Side-chain replacements in a nanobody designed against a BLUF domain-containing protein

A glutamate on a strand of the target offers hydrogen bonds beside an otherwise largely nonpolar site, formed by neighbouring strands and a helix near the chain's end. The target is a BLUF domain-containing protein from Candidatus Methylophosphatis roskildensis, and the binder is a 126-residue nanobody. All structures and binding outcomes here come from computation, not measurement.

Target: MENDYESTHSIELHCLLYVSSAIRLLSEKEMEHLLSRARARNEEAGVTGILLHREGSFMQYLEGPKDGLAPIYRIIEQDPLHTGIIELINEPVSVREFPTWSMAFGTKDVRAFAYMDRHASPLHPALKPNQSVASPAVCVLNGFWNC

Starting design: QVQLQESGGGLVQAGGSLRLSCAASGNNVIFVIMGWYRQAPGKERELVASIMLLGPTDYADSVKGRFTISRDNAKNTVYLQMNSLKPEDTAVYYCAALAVVRLPDEPGRSILAYYWGQGTQVTVSS

The predicted pose of the binder on its target:
Amino acid sequence: MENDYESTHSIELHCLLYVSSAIRLLSEKEMEHLLSRARARNEEAGVTGILLHREGSFMQYLEGPKDGLAPIYRIIEQDPLHTGIIELINEPVSVREFPTWSMAFGTKDVRAFAYMDRHASPLHPALKPNQSVASPAVCVLNGFWNC
Amino acid sequence: QVQLQESGGGLVQAGGSLRLSCAASGNNVIFVIMGWYRQAPGKERELVASIMLLGPTDYADSVKGRFTISRDNAKNTVYLQMNSLKPEDTAVYYCAALAVVRLPDEPGRSILAYYWGQGTQVTVSS
């Protein structure tokens, strides 16, 4: 009985959003290899998200069970392909923003992802913090992509 | 509490230069995007330039090649170097920031907040 209720509500979703500097330009093959490994480990851990690359910077959003996210973040923190990680958001969330993507990817300098364009809101100077359009993480992702 | 303080505005002849500064302060806050908007009399406020925490930038078409935005993250200060100024650049210039605010009484909880400075006048004479 307890497991039935907790299996319905026992997984507390967390999210992690960070920005970092790429150490160098990755070749297409290196990027494909990195994404393939990230997608595989994310699927195993129940983690979904998006990785954005623009002007030498990465921004990555990850979501899933806390026990799945923590080991992945440790791997990310030790990845020699980027440096200067600044954690922006690391907290519980109630819904997934990217539920069907073990790791979506977008780069401004190669091609834009239509997903971000469809969900993007312009950053408007008069917007108040409590105007509900999208989660804080999506708003920051949108700012990074469309800024 | 968060504050944005602009400085560096003034009167300049066409073709001249000005450098605006905006110092941001606040506890438990990361300024993710900082930028400059301007509003001329009778017109809507428009984005001039913006810069992300780690350097991606964007500019209005009307200022590309003449204005340069930069930031010093250690000082939470954003700068707008304005060269080759034209009379149509005359406006009140506002510093703006999009910030992640970490709530001190709720560890692991953050909110998104937008902040505005009071504005600084830039006047470009013919």

Numbering runs sequentially along each chain, without an antibody scheme. Every replacement is in the binder, and each step is compared with the baseline, the best design so far.

Step 1. Given Leu54Tyr, Arg102Leu, Ser110Asp and Tyr114Arg, the variant is expected to fall far short of the baseline in binding. It has no reliable pose. In the baseline, CDR2 Leu54 rests on target Val19, Ser20 and Ile86, while CDR3 Arg102 and Ser110 hydrogen-bond to the target's Glu87 backbone and Glu91, respectively. Leucine cannot make arginine's bond, and aspartate may repel Glu91, but neither effect is isolated.

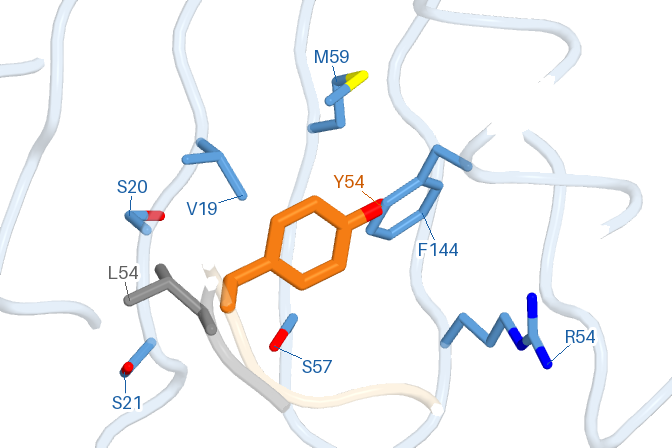
Leu54Tyr is overlaid on the earlier pose near target Val19, Ser20 and Ser57, with the old side chain gray, the new one orange and target residues blue. Only one of the repeated predictions is pictured each time, with dashes for its possible hydrogen bonds; the text follows the consensus of the predictions, so the two can differ.

Step 2. Pro56Gln with Tyr114Val produces much looser predicted binding. No dependable pose emerges. CDR2 Pro56 normally lies against target Arg54, Glu55 and Ser57, whereas CDR3 Tyr114 has no steady contact. A flexible, polar glutamine may fit that surface poorly, though an indirect effect of Val114 remains possible.

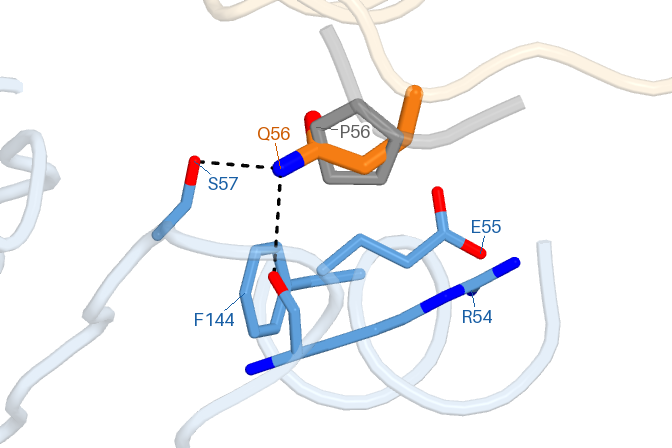
Pro56Gln is shown with target Arg54, Glu55, Ser57 and Phe144.

Step 3. The variant with Asp58Trp and Val100Tyr behaves in the model as a severely compromised binder. Its placement is uncertain. Baseline Asp58 in CDR2 touches target Cys147, and Val100 in CDR3 touches target Ile89. Both replacements add large rings, which may not have room.

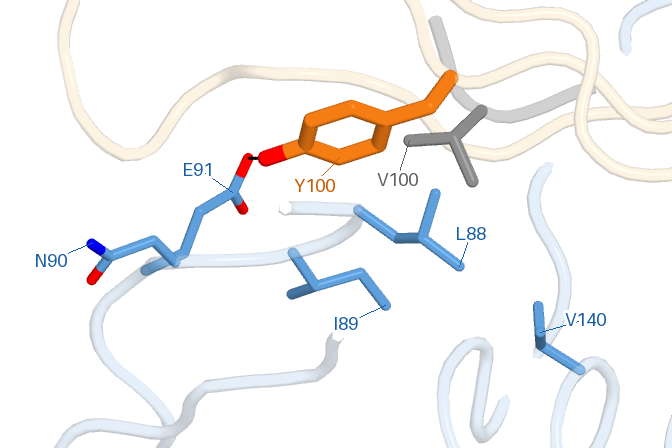
Val100Tyr is shown with target Leu88, Ile89 and Val140.

Step 4. It would seem that Ser110Tyr and Leu112Tyr leave predicted affinity far lower. Tyr110 lies along target Ile89, Asn90 and Glu91, keeping the backbone hydrogen bond to Glu91 but losing serine's side-chain bond. In CDR3, Tyr112 adds target Val140 to its Pro136 and Cys139 contacts, while binder Val100 leaves Ile89. The extra surface apparently does not repay these losses.

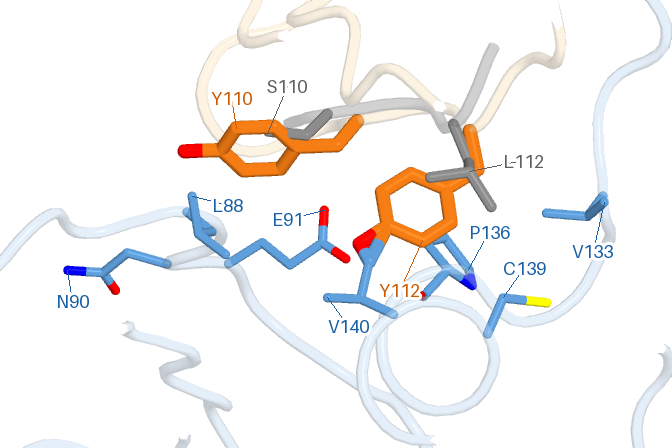
Leu112Tyr and Ser110Tyr are shown with target Glu91, Pro136, Cys139 and Val140.

Step 5. For Pro56Thr with Ser110Pro, predicted affinity is heavily compromised. The model cannot place the binder with confidence. Proline has neither a hydroxyl nor a backbone NH, so it probably forfeits both of Ser110's bonds to target Glu91. Threonine may also disturb the packing at position 56.

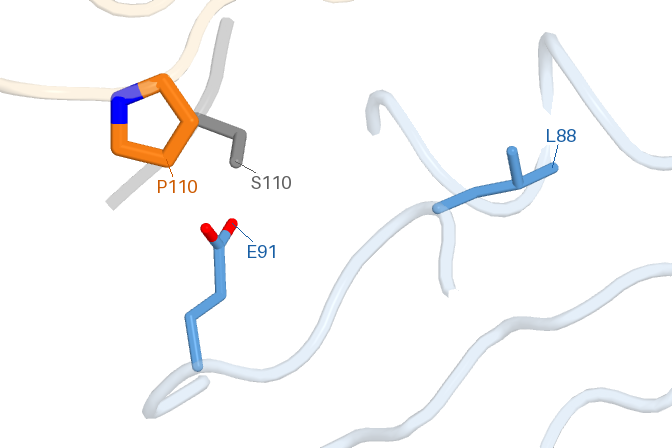
Ser110Pro is overlaid on the earlier pose beside target Leu88 and Glu91.

Step 6. Leu54Ile, Asp58His, Gly108Ser and Ala113Trp are predicted to leave the nanobody less able to bind. Ile54 keeps leucine's packing but loses the backbone hydrogen bond to target Ser57. His58 still meets target Cys147, and in CDR3 Ser108 only grazes the target while Trp113 makes no steady contact. Binder Ile33, Thr57 and Val100 each lose an interaction, suggesting a slightly poorer fit overall.

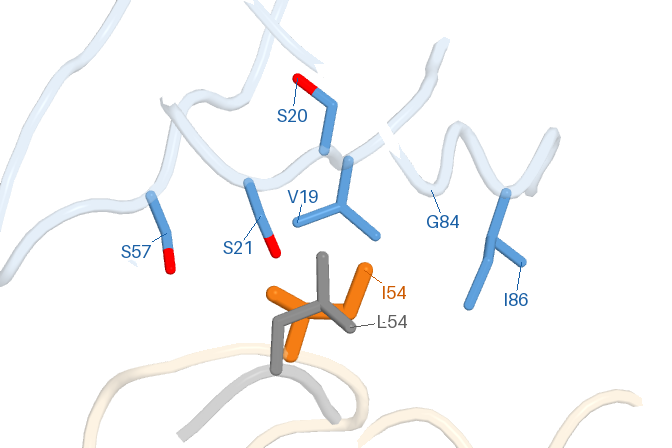
Leu54Ile is shown with target Val19, Ser20, Ser57 and Ile86.

Step 7. Given Gly108Asn and Ala113Phe, the variant is expected to surpass the baseline. Asn108 settles against target Pro92, which glycine only brushed. Phe113, like alanine, has no steady contact, and binder Val100 loses target Ile89. The Pro92 contact may help, but an indirect role for Phe113 cannot be excluded. Both replacements enter the baseline.

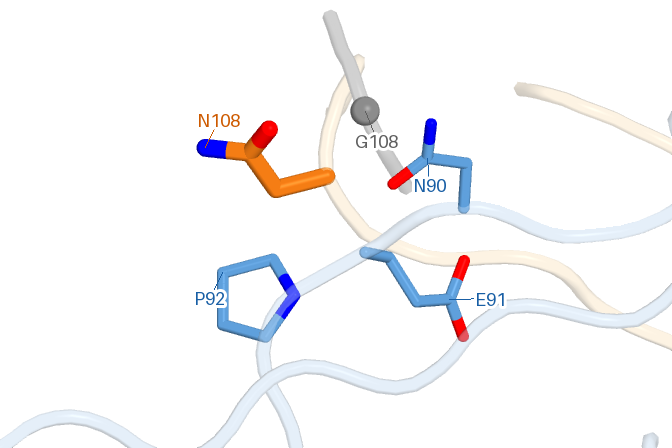
Gly108Asn is shown with target Asn90, Glu91 and Pro92.

Step 8. Met52Phe with Leu112Ile produces tighter predicted binding. In the current baseline, CDR2 Met52 touches only target Phe144, whereas Phe52 also reaches Val19, Met59 and Gly143. A flat ring plausibly suits this nonpolar patch, where the helix glycine leaves room. Ile112 retains target Pro136 and Cys139, so Phe52 is the likelier contributor, although it is not tested alone. Both are carried forward.

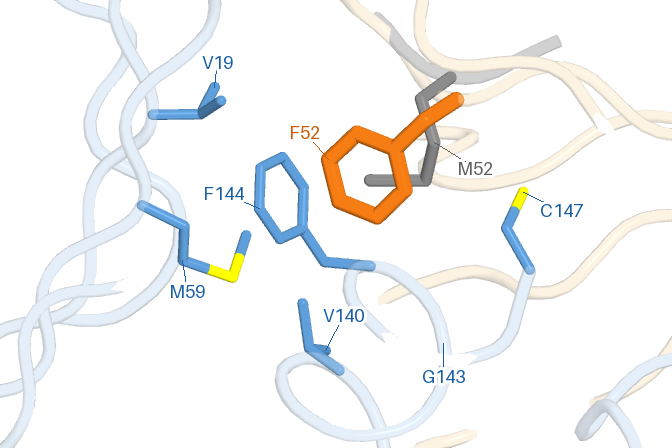
Met52Phe is shown with target Val19, Met59, Gly143 and Phe144.

Step 9. The variant with Leu98Ile and Ser110Gly behaves in the model as a much weaker binder. Gly110 keeps the backbone bond to target Glu91 but has no hydroxyl for the second bond. In CDR3, Ile98 loses leucine's faint touch on target Val140. Binder Asn108 leaves Pro92, though Val32 gains Leu88. The missing hydroxyl and a more flexible loop are plausible causes.

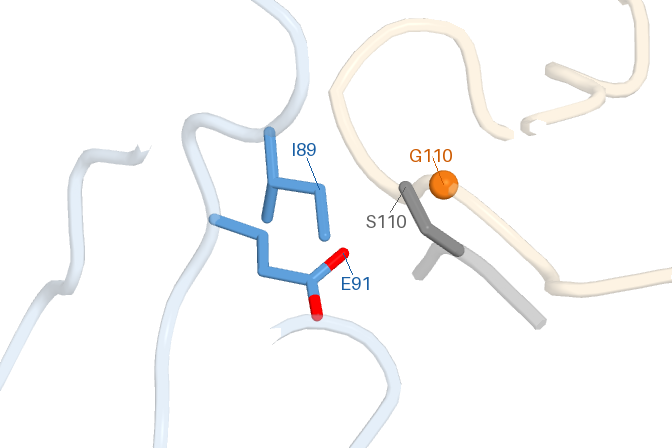
Ser110Gly is shown with target Ile89 and Glu91.

Step 10. It would seem that Ile33Ser, Leu54Pro, Pro56Ile and Val100Ile leave predicted affinity higher. Ile100 packs against target Leu88, Ile89 and Val140, which valine only skimmed, so one extra carbon may fill this nonpolar gap. Pro54 touches target Val19 and Ser57, giving up Ser20, Ile86 and a backbone hydrogen bond. Ile56 keeps target Arg54, Ser57 and Phe144 but not Glu55, and CDR1 Ser33 loses Gly143. Elsewhere in the binder, Val32 gains Leu88, Phe52 trades Met59 for Cys147, and Thr57 loses its backbone bonds. Credit cannot be divided, and all four replacements join the baseline.

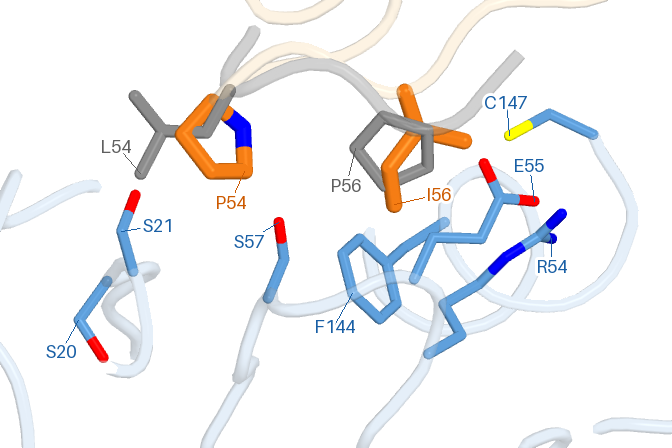
Leu54Pro and Pro56Ile are shown with target Arg54, Glu55, Ser57 and Phe144.

Step 11. For Pro54Val with Ser110Gly, predicted affinity is sharply reduced. Val54 touches the same target residues as proline. Gly110 loses both the side-chain bond to target Glu91 and packing on Ile89, and binder Phe52 slips from Val140 and Cys147 toward Met59. A new salt bridge from binder Arg102 to Glu91 apparently does not compensate.

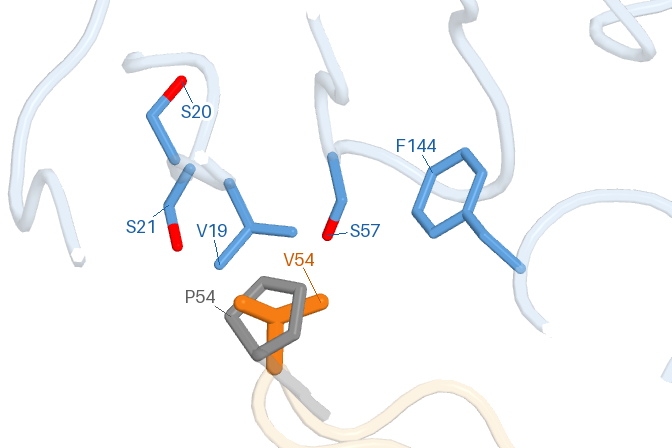
Pro54Val is shown with target Val19, Ser20 and Ser57.

Step 12. Pro54Arg, Ile56Tyr, Asp58Thr and Ile100Phe are predicted to leave the nanobody far less able to bind. No trustworthy pose is found. Larger side chains at binder positions 54, 56 and 100 may crowd the surfaces that proline and the isoleucines cover. The effect of Thr58 near target Cys147 is unknown.

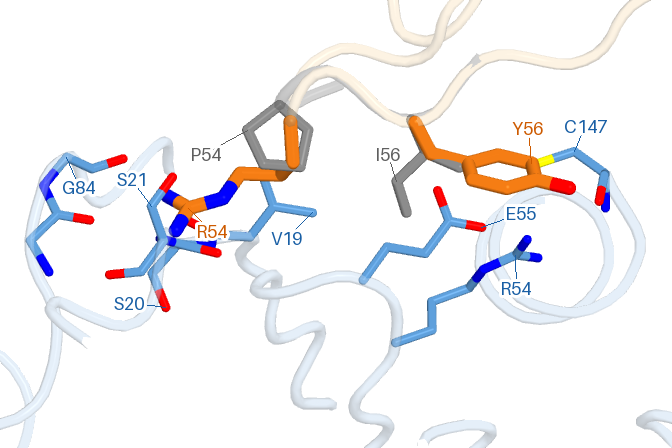
Ile56Tyr and Pro54Arg are overlaid on the earlier pose near target Val19, Arg54 and Glu55.

Step 13. Given Val32Tyr, Pro54Gly, Asp58Ile and Ser110Gly, the variant is expected to fall short of the baseline. The binder adopts a different pose. CDR1 Tyr32 leaves target Leu88 for Val19, Ser20, Gly84 and Ile86, hydrogen-bonding to Ser21 and Gly84. Gly54 has no steady contact, Ile58 leaves target Cys147, and Gly110 exchanges Glu91 for a backbone bond with Leu88. The tyrosine's new contacts seem insufficient to replace those lost.

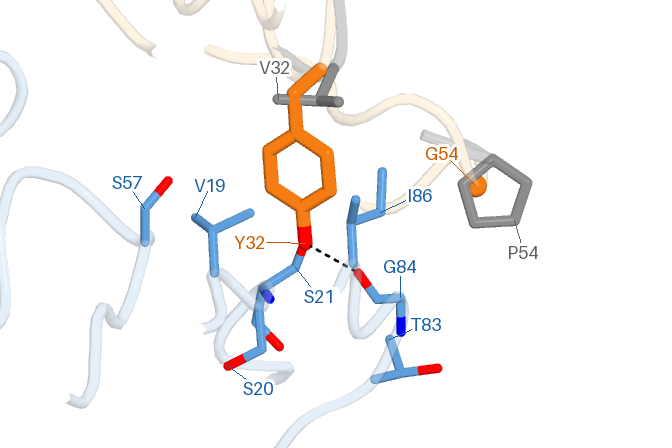
Val32Tyr and Pro54Gly are shown near target Val19, Ser21, Gly84 and Ile86, with the old binder overlaid on the new pose.

Step 14. Val32Phe with Ser110Leu produces far looser predicted binding. The pose is unresolved. Leucine cannot supply serine's side-chain bond to target Glu91, and phenylalanine may be too large for valine's place on target Leu88.

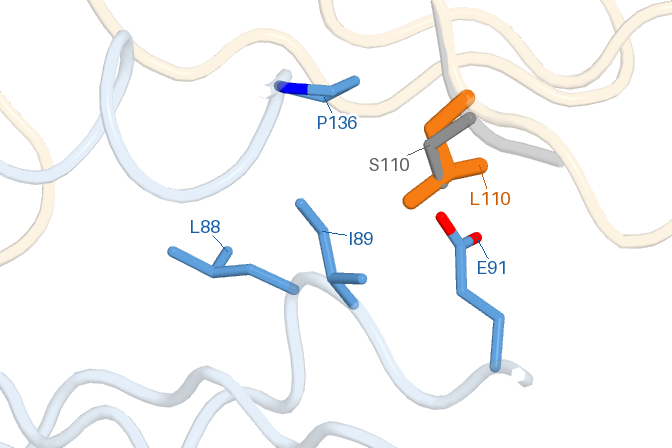
Ser110Leu is overlaid on the earlier pose near target Leu88, Ile89 and Glu91.

Step 15. The variant with Pro54Arg, Asn108Ser, Arg109Ala and Ser110Leu behaves in the model as a greatly compromised binder. It cannot be placed reliably. The CDR3 replacements alter the stretch facing target Glu91 and Pro92, removing the Ser110 hydroxyl and a nearby positive charge. A long, charged arginine may also suit target Val19 poorly.

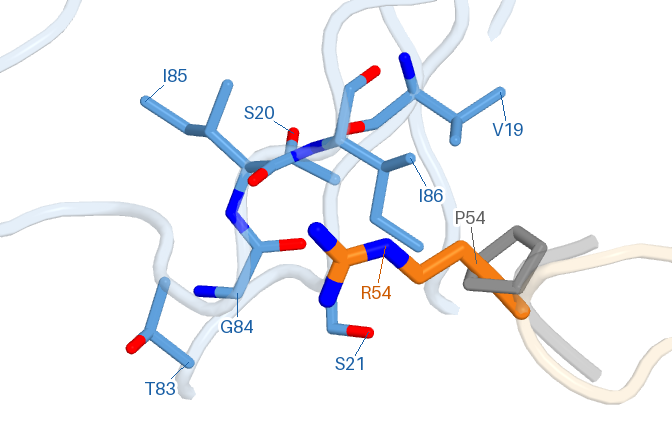
Pro54Arg is overlaid on the earlier pose near target Val19, Ser20 and Ile86.

Step 16. It would seem that Phe52Thr and Ile100Trp leave predicted affinity much lower. No convincing pose remains. Threonine is probably too small to span target Val140, Gly143, Phe144 and Cys147 as Phe52 does, and tryptophan may overfill the space beside target Leu88 and Ile89.

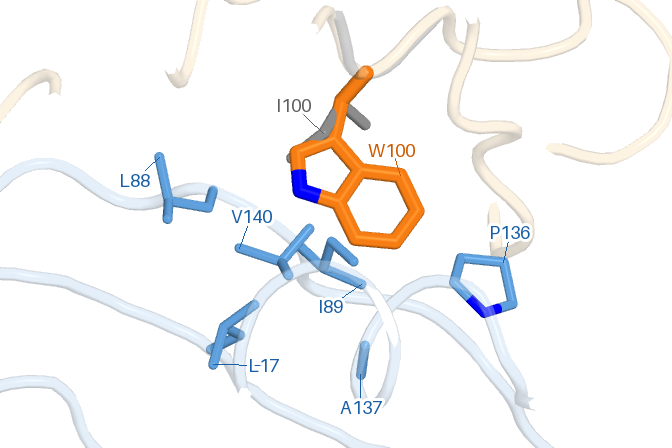
Ile100Trp is overlaid on the earlier pose near target Leu88, Ile89 and Val140.

The best design is the one from step 10, carrying Ile33Ser, Met52Phe, Leu54Pro, Pro56Ile, Val100Ile, Gly108Asn, Leu112Ile and Ala113Phe. It has a confidently modelled interface and is predicted to bind far better than the starting design.

Final design: QVQLQESGGGLVQAGGSLRLSCAASGNNVIFVSMGWYRQAPGKERELVASIFLPGITDYADSVKGRFTISRDNAKNTVYLQMNSLKPEDTAVYYCAALAIVRLPDEPNRSIIFYYWGQGTQVTVSS

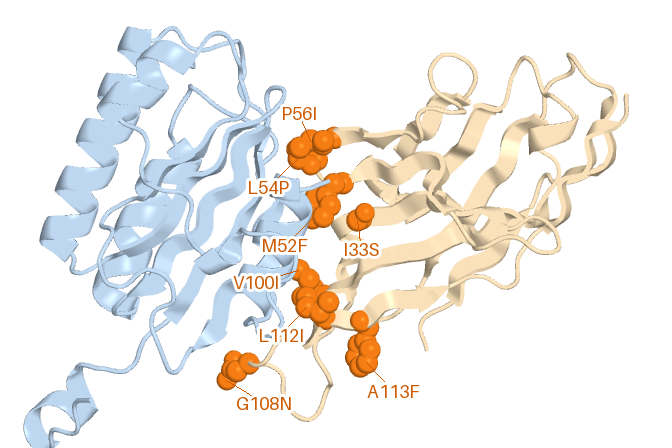
The final complex is shown with the target pale blue, the binder pale orange and side chains that differ from the start as orange spheres.

The predictions favor closely fitted nonpolar side chains alongside a small polar anchor. In CDR2, they favor phenylalanine at 52 against the target helix around Gly143 and Phe144, compact proline at 54 by Val19, isoleucine at 56 and the original aspartate at 58. In CDR3, they favor isoleucine at 100 among target Leu88, Ile89 and Val140, asparagine at 108 on Pro92, isoleucine at 112 on Pro136, and serine at 110 bonded to Glu91 through both backbone and side chain. Binder Ile30, Val32 and Arg102 also engage target Leu88, and Leu53 covers Ile86.

The predictions disfavor replacing Ser110, placing aromatic rings at binder positions 32 or 100, and putting tyrosine or arginine at 54. Every such variant fares worse than its baseline, but replacements always come in groups, so each preference for a single position remains an inference.